# A nanobody against a loop and helical face of an archaeal universal stress protein

A loop phenylalanine is the most distinctive residue of this site on the universal stress protein from Candidatus Jordarchaeia archaeon. With valine, alanine and leucine side chains from the adjoining helical face, it forms a hydrophobic patch bordered by charged residues.

Target sequence: MYRKIMVATDGSEHSVKAVDHAIKLCKSTGAELLAVSVVNMDAFSCMEESDRDVYCKVQNALEKRANDILNDVEKKANKENVLVKKIIQMGDPAEVVVELAKREGADLIVIGTRGLLGVKRVVLGSHAEKIVRWSSVPVLVVR

Starting nanobody (VHH) sequence: EVQLVESGGGVVQPGGSLRLSCVASRITIRNKFMAWYRQTPGNQRDWLATILPGDLKVYADSVKGRFTVSRDNAKNTVYLQMNSLRPEDTALYYCRDLKGDYWGQGTLVTVSS

The predicted pose of the binder on its target:
Amino acid sequence: MYRKIMVATDGSEHSVKAVDHAIKLCKSTGAELLAVSVVNMDAFSCMEESDRDVYCKVQNALEKRANDILNDVEKKANKENVLVKKIIQMGDPAEVVVELAKREGADLIVIGTRGLLGVKRVVLGSHAEKIVRWSSVPVLVVR
Amino acid sequence: EVQLVESGGGVVQPGGSLRLSCVASRITIRNKFMAWYRQTPGNQRDWLATILPGDLKVYADSVKGRFTVSRDNAKNTVYLQMNSLRPEDTALYYCRDLKGDYWGQGTLVTVSS
Repeated sequence: MYRKIMVATDGSEHSVKAVDHAIKLCKSTGAELLAVSVVNMDAFSCMEESDRDVYCKVQNALEKRANDILNDVEKKANKENVLVKKIIQMGDPAEVVVELAKREGADLIVIGTRGLLGVKRVVLGSHAEKIVRWSSVPVLVVR
Repeated sequence: EVQLVESGGGVVQPGGSLRLSCVASRITIRNKFMAWYRQTPGNQRDWLATILPGDLKVYADSVKGRFTVSRDNAKNTVYLQMNSLRPEDTALYYCRDLKGDYWGQGTLVTVSS
């Protein structure tokens, strides 16, 4: 049914559950996995020149974390003989996920209910809600 | 209204230590980008440290190894632990919410030689 399944992850507990489900689906369907981590620099959208040093340091730290997260996903996928492509991209998480799904030809987007920035009382985080609304392909939300 | 209130400044001898606190109200600091800056008279504010979502920490080269940023989500407070203080660390220290661009009023640290 699916040939290419995308999972978005920021390393949070909910996104790890989404990764585990996505790998199981890829294994059972023969689909390849697109593992995506988005570096969100929205905190610096109105950056002044005096903020350049902090911007660079923060970006580098977030990129390193994204790389480490995706390497862990790759490890899990390889144990299950699931082909994985890792993608790190800067931008708004919901916009990047939806655009990458189109560009890469993903058949399904798998996401958690909340990311690192989500509050406990919210059933569906703001990025997850936007992905569900904006996606042109099926979205699987993992609790 | 959002408020950030710094405290813990004072006079200290070179080589000494201080711990600064920044208590936030009307925002939650959990998983926000929270930063410390300092300013000397006639100069722009210098960035020192930022604590990121997931409690990653980044530091300016000038303070790396001497200063540590942390937060306590239950107290809605960000800390700056300053060790091995030098006279050139004398400044007004500010807490900042990077995304909201909210600043505290500052707390003065004086390192007397």

All structures and binding outcomes here come from computation, and none has been measured. Residues are numbered sequentially along each chain, without an antibody numbering scheme.

At the start, binder Phe33 in CDR1 meets that phenylalanine, target Phe44. CDR2 lies along the helical face, while CDR3 reaches the loop. Each round mutates the reference, meaning the best design so far, and is judged against it.

## Round 1: p.Tyr59Lys

Binder Tyr59 in CDR2 only grazes target Lys57. Replacing it with lysine leaves predicted binding about the same, and the starting design remains the reference. The lysine makes equally slight contact, which may be why its positive charge carries no apparent penalty.

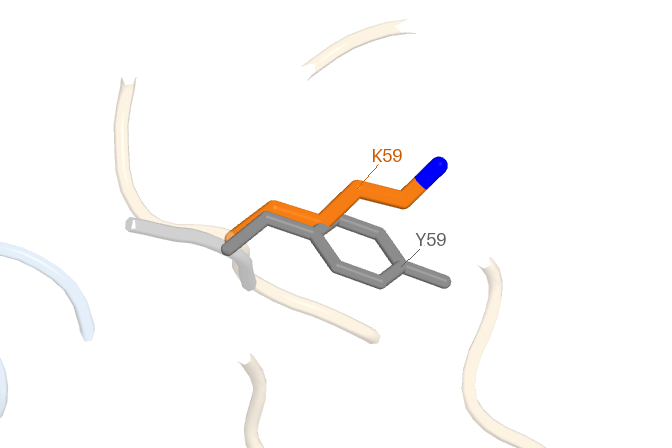
The p.Tyr59Lys mutation, with the old side chain gray and the new one orange; target residues, blue in other close-ups, are too distant to appear. These views use one predicted model apiece and draw its polar contacts as dashes; the description keeps to bonds found in a majority of the models.

## Round 2: p.Val58Ile

Binder Val58 in CDR2 rests against target Lys57, and isoleucine lengthens it by one carbon. The mutation is expected to hurt and is set aside. Isoleucine also reaches the target's own Val58, but salt bridges disappear between binder Asp61 and target Lys57 and between binder Lys99 and target Asp42. The extra bulk may shift how the nanobody sits.

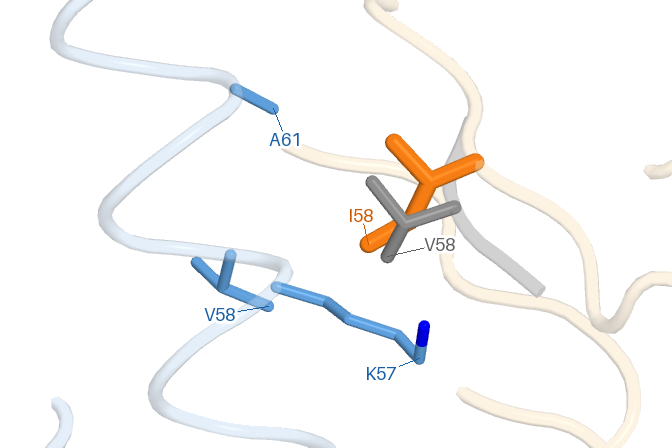
The p.Val58Ile mutation beside target Lys57, Val58 and Ala61.

## Round 3: p.Leu56Tyr

Tyrosine replaces binder Leu56, a CDR2 residue lying against target Ala61 and Arg65. This variant is predicted to bind much more weakly. The tyrosine keeps contact with target Arg65 and hydrogen-bonds to target Asp68, but cedes Ala61 to binder Leu52. Binder Lys99 also loses its salt bridge to target Asp42. A long, flat ring probably fits this surface less well than leucine does.

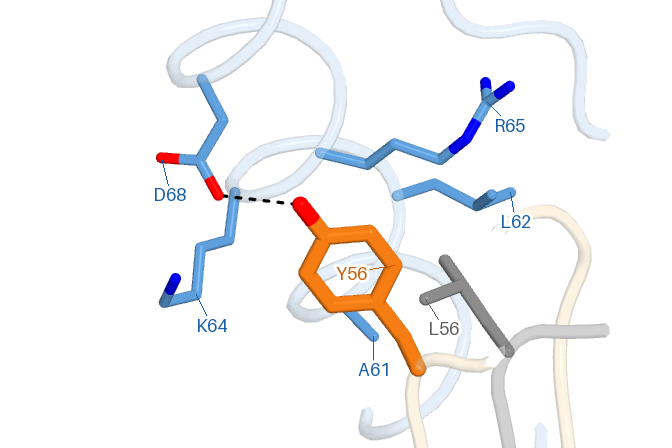
The p.Leu56Tyr mutation with target Ala61, Leu62, Lys64, Arg65 and Asp68.

## Round 4: p.Leu56Asn

The same binder leucine, covering target Ala61 and Arg65, becomes asparagine. The change is predicted to destabilize the complex severely. Asparagine hardly reaches either residue, and the bridge from binder Lys99 to target Asp42 is again absent. Taken with tyrosine, this suggests that the position needs both the shape and the nonpolar character of leucine.

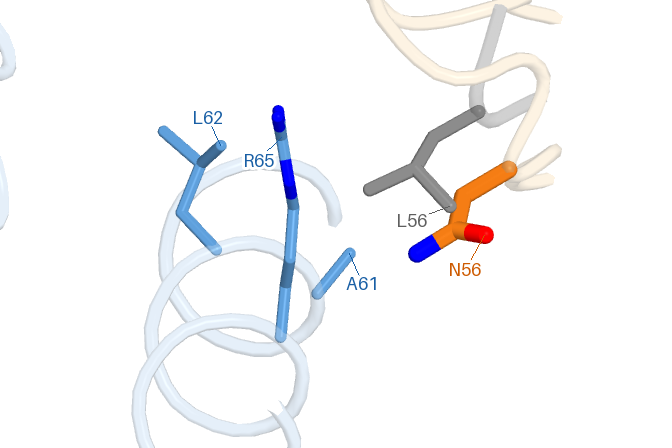
The p.Leu56Asn mutation facing target Ala61, Leu62 and Arg65.

## Round 5: p.Arg30Lys

Binder Arg30 in CDR1 has no persistent contact with the target. Lysine here is expected neither to help nor to hurt, so the reference stands. It finds no lasting partner either, and the swap preserves the charge, which plausibly accounts for the result.

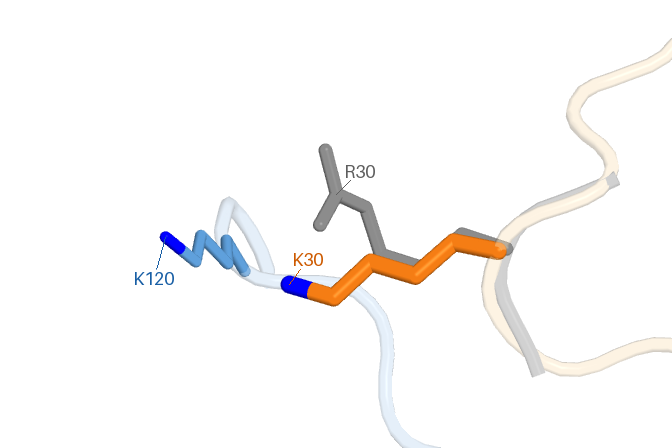
The p.Arg30Lys mutation shown with target Lys120.

## Round 6: p.Val58His

Histidine takes the place of binder Val58, which leans on target Lys57. Much weaker binding is predicted. The variant cannot be placed reliably on the target, so its contacts are unknown. Since even isoleucine is unfavorable, a ring may simply need too much room.

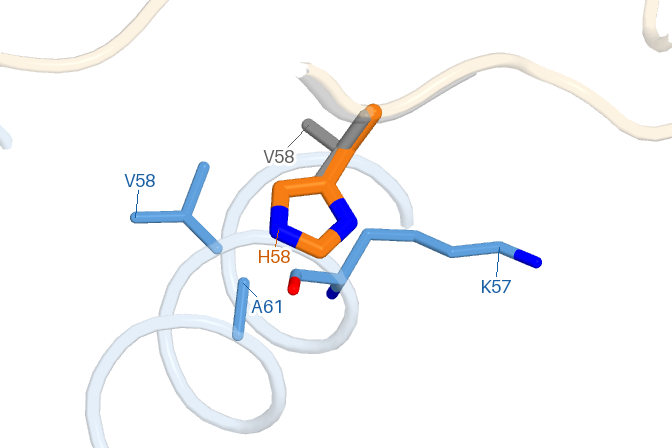
The p.Val58His variant laid onto the earlier design's pose, with target Lys57, Val58 and Ala61.

## Round 7: p.Leu52Phe

Binder Leu52 in CDR2 sits on target Val58 and Leu62, within the hydrophobic patch. Changing it to phenylalanine is expected to hurt badly. No dependable binding geometry emerges, so contacts cannot explain the loss. Both side chains are nonpolar, which points tentatively to size or shape.

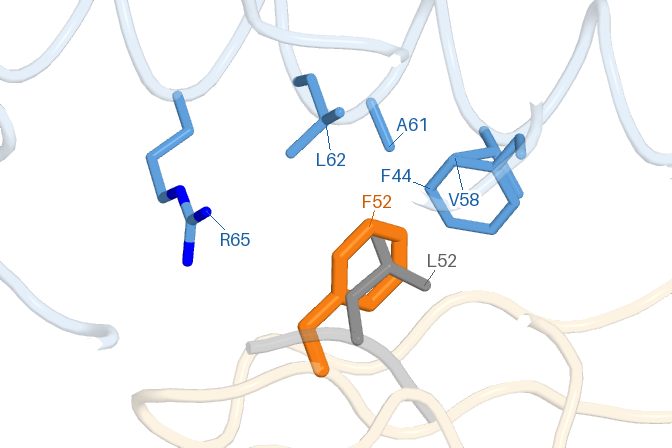
The p.Leu52Phe mutation among target Phe44, Val58, Ala61, Leu62 and Arg65.

## Round 8: p.Val58Lys

This round puts lysine in place of binder Val58, the neighbor of target Lys57. The mutation is predicted to destabilize the complex greatly, and the nanobody's placement becomes uncertain. Repulsion between the lysines could contribute, although greater size is the feature shared with isoleucine and histidine.

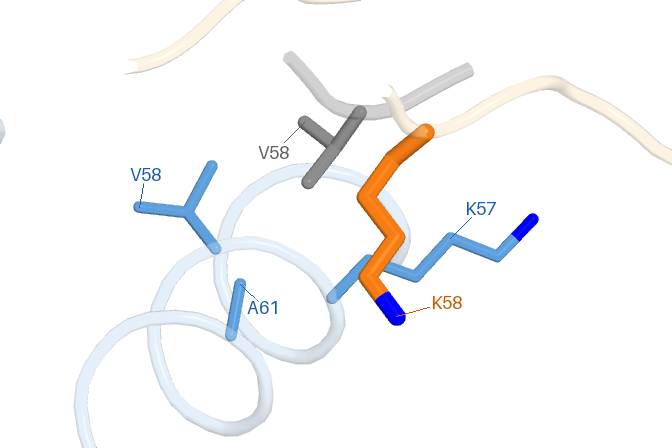
The p.Val58Lys mutation next to target Lys57, Val58 and Ala61.

## Round 9: p.Gly54Trp

Binder Gly54 in CDR2, which just brushes target Arg65, becomes tryptophan. Predicted binding is essentially unchanged, and glycine stays in the reference. The indole lies against Arg65, while the backbone of binder Pro53 loses its hydrogen bond to that residue. There appears to be room for a large side chain, with the gain and loss perhaps cancelling.

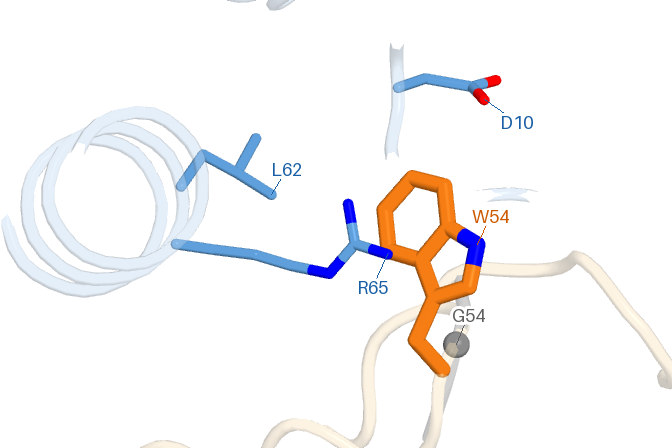
The p.Gly54Trp mutation with target Asp10, Leu62 and Arg65.

## Round 10: p.Leu98Val

In CDR3, binder Leu98 touches target Phe44. Shortening it to valine has no clear effect on predicted stability and is not carried forward. Valine still reaches Phe44, but target Asp51 loses its hydrogen bond with binder Tyr37 and its salt bridge with binder Arg96. The smaller hydrophobe seems adequate, and those polar links may contribute little on balance.

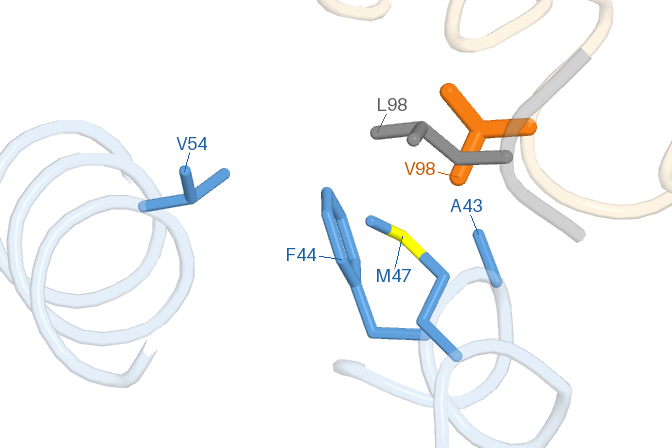
The p.Leu98Val mutation near target Ala43, Phe44, Met47 and Val54.

## Round 11: p.Val58Phe

Phenylalanine replaces binder Val58 at its contact with target Lys57. The resulting nanobody is predicted to bind far more weakly, with an orientation too uncertain for contacts to be read. Aliphatic, polar, charged and aromatic replacements all fare worse than valine, and all are larger, so limited space is the simplest inference.

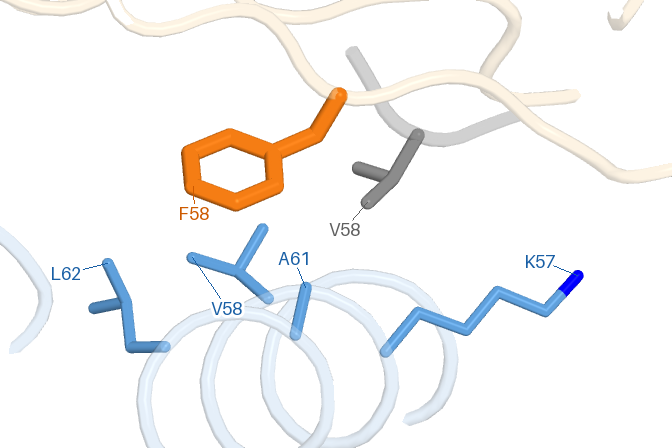
The p.Val58Phe mutation beside target Lys57, Val58, Ala61 and Leu62.

## Round 12: p.Gly54Arg

Binder Gly54, in glancing contact with target Arg65, now becomes arginine. The complex is predicted to be about as stable as before, leaving the reference in place. The new side chain hydrogen-bonds to the backbone of target Asp10 and touches target Leu116. It also brings positive charge close to target Arg65, which may offset those gains.

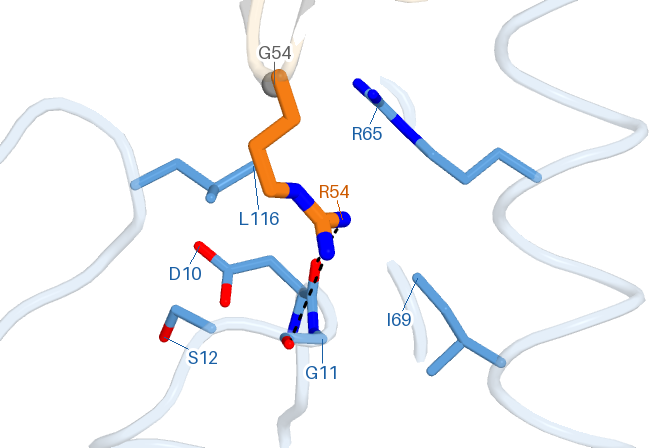
The p.Gly54Arg mutation with target Asp10, Gly11, Ser12, Arg65, Ile69 and Leu116.

## Round 13: p.Pro53Thr

Binder Pro53 in CDR2 touches target Leu117, and its backbone hydrogen-bonds to target Arg65. With threonine here, the nanobody is predicted to bind more tightly and becomes the reference. Threonine gives up Leu117 but keeps the backbone bond and adds a side-chain hydrogen bond to Arg65. That hydroxyl interaction, which proline cannot offer, is the likely benefit, even though binder Asp101 now lies near the similarly charged target Glu48.

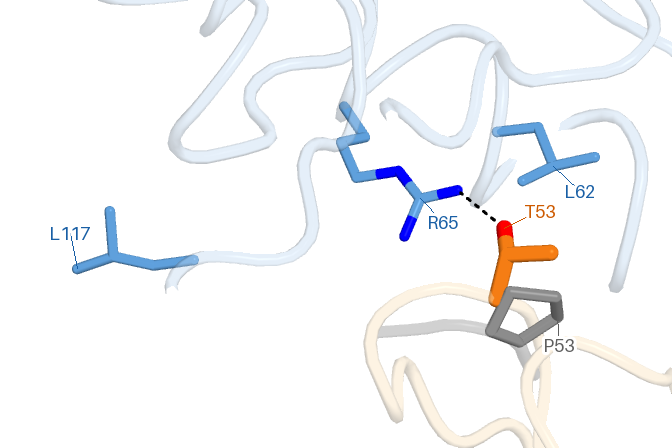
The p.Pro53Thr mutation near target Leu62, Arg65 and Leu117.

## Round 14: p.Arg30Lys

Binder Arg30 still lacks a regular target partner in the reference carrying Thr53. Exchanging it for lysine again makes little predicted difference, and arginine is retained. Lysine forms no lasting contact. Binder Asp101 and target Glu48 move apart without evident benefit, suggesting that their repulsion is minor.

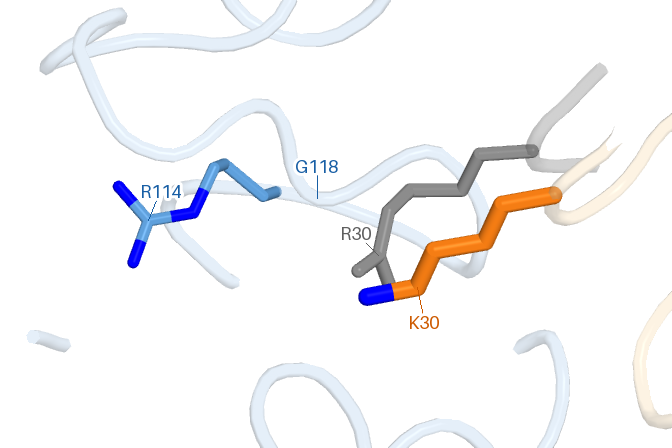
The p.Arg30Lys mutation shown with target Arg114 and Gly118.

## Round 15: p.Thr53Ser

Binder Thr53 holds target Arg65 through both backbone and side chain. A serine there is predicted to bind about equally well, so the reference keeps threonine. Serine preserves the same hydrogen bonds, supporting the idea that the hydroxyl matters and the methyl group is dispensable.

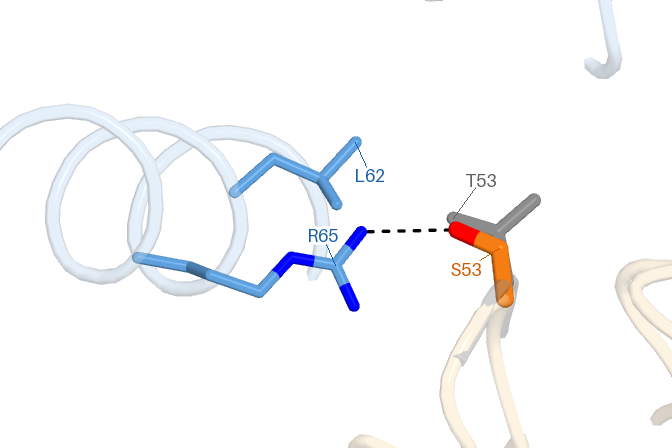
The p.Thr53Ser mutation facing target Leu62 and Arg65.

## Round 16: p.Gly100Thr

Binder Gly100 in CDR3 makes no sustained contact with the target. Its mutation to threonine is predicted to stabilize the complex, and this design, which also carries Thr53, becomes the reference.

Thr100 itself stays clear of the target, but its neighbors gain hydrogen bonds. The backbone of binder Leu98 pairs with that of target Ser45. Binder Lys99 bonds to Ser45 through its backbone, and to the backbone of target Asp42 through its side chain. Replacing flexible glycine may hold CDR3 in a shape that matches the target loop. Elsewhere, binder Asp61 loses its salt bridge to target Lys57, and binder Asp101 moves away from target Glu48.

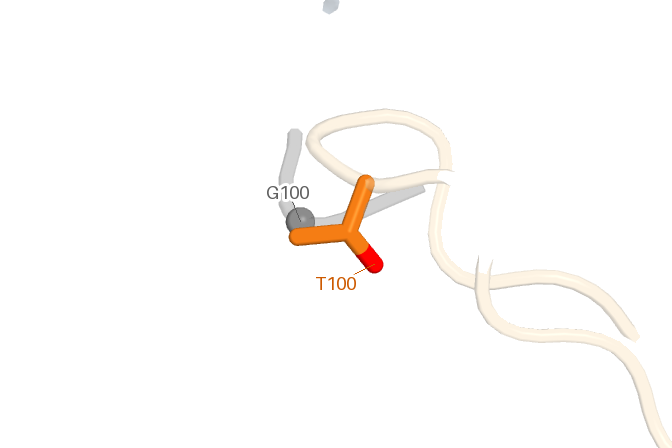
The p.Gly100Thr mutation, with no target residue near enough to be drawn.

## Round 17: p.Lys99Ile

Isoleucine replaces binder Lys99 in CDR3, which forms a salt bridge with target Asp42, lies against target Ala43, and hydrogen-bonds to both and to target Ser45. The mutation is expected to hurt greatly and is dropped.

Isoleucine touches target Ala43 and Phe44 but keeps none of those polar links. Binder Leu98 loses its backbone bond to target Ser45, and binder Phe33 loses target Ala43 and Leu62. Contacts from binder Tyr37, Asp61 and Leu98 to target Asp51, Lys57 and Met47, respectively, appear but do not compensate. Lysine probably anchors CDR3 along the loop.

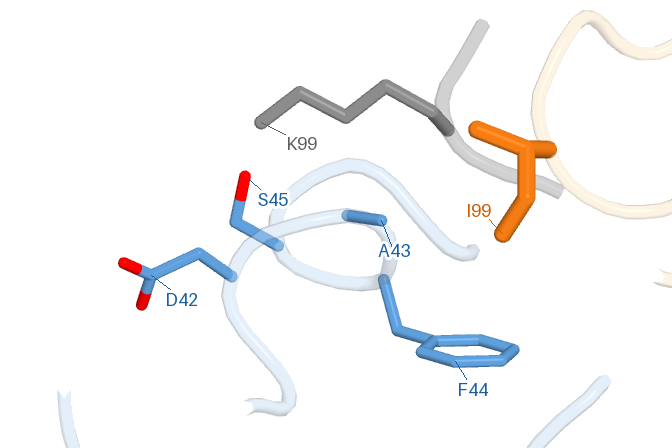
The p.Lys99Ile mutation alongside target Asp42, Ala43, Phe44 and Ser45.

## Round 18: p.Phe33Trp

Binder Phe33 spans the loop and helical face, touching target Ala43, Phe44, Val58 and Leu62. The tryptophan variant is predicted to bind much more weakly, so phenylalanine stays. Tryptophan retains these partners and adds target Met41, while binder Thr53 loses its side-chain hydrogen bond to target Arg65. The larger ring may displace CDR2, though the contacts explain so large a loss only in part.

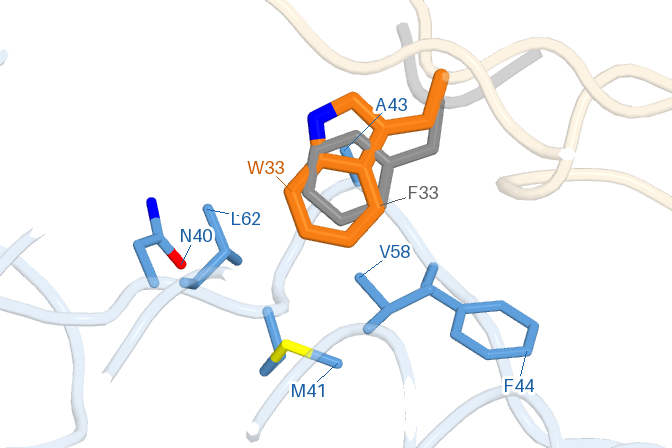
The p.Phe33Trp mutation among target Asn40, Met41, Ala43, Phe44, Val58 and Leu62.

## The design with p.Pro53Thr and p.Gly100Thr

The best design overall carries p.Pro53Thr and p.Gly100Thr. It is predicted to bind far more tightly than the starting nanobody, and its interface is modelled with confidence.

Final sequence: EVQLVESGGGVVQPGGSLRLSCVASRITIRNKFMAWYRQTPGNQRDWLATILTGDLKVYADSVKGRFTVSRDNAKNTVYLQMNSLRPEDTALYYCRDLKTDYWGQGTLVTVSS

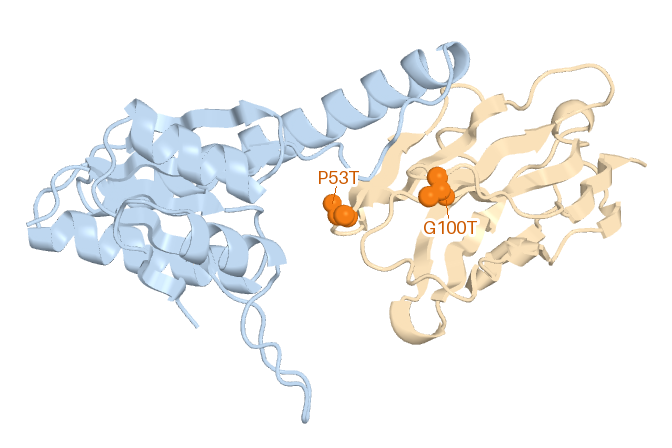
The whole final complex, with the target pale blue, the binder pale orange, and the side chains from p.Pro53Thr and p.Gly100Thr as orange spheres.

## What this target wants from a binder

Over the hydrophobic patch, the predictions favor closely sized nonpolar side chains. Binder Phe33 bridges target Phe44 and the helical face, binder Leu52 and Leu56 together cover target Val58, Ala61 and Leu62, and binder Val58 fits against target Lys57. At binder position 98, either leucine or valine serves.

Around the patch, they favor specific polar partners: threonine or serine at binder position 53 for target Arg65, and lysine at 99 for target Asp42. Threonine at binder position 100 is preferred to glycine, probably because it supports hydrogen bonding along the target loop. Binder Arg96 pairs with target Asp51 but is not tested directly, and binder positions 30, 54 and 59 tolerate the mutations tried without clear gain.

The changes to avoid, by these predictions, are larger side chains at binder positions 33, 52 and 58, tyrosine or asparagine at 56, and a hydrophobe such as isoleucine at 99.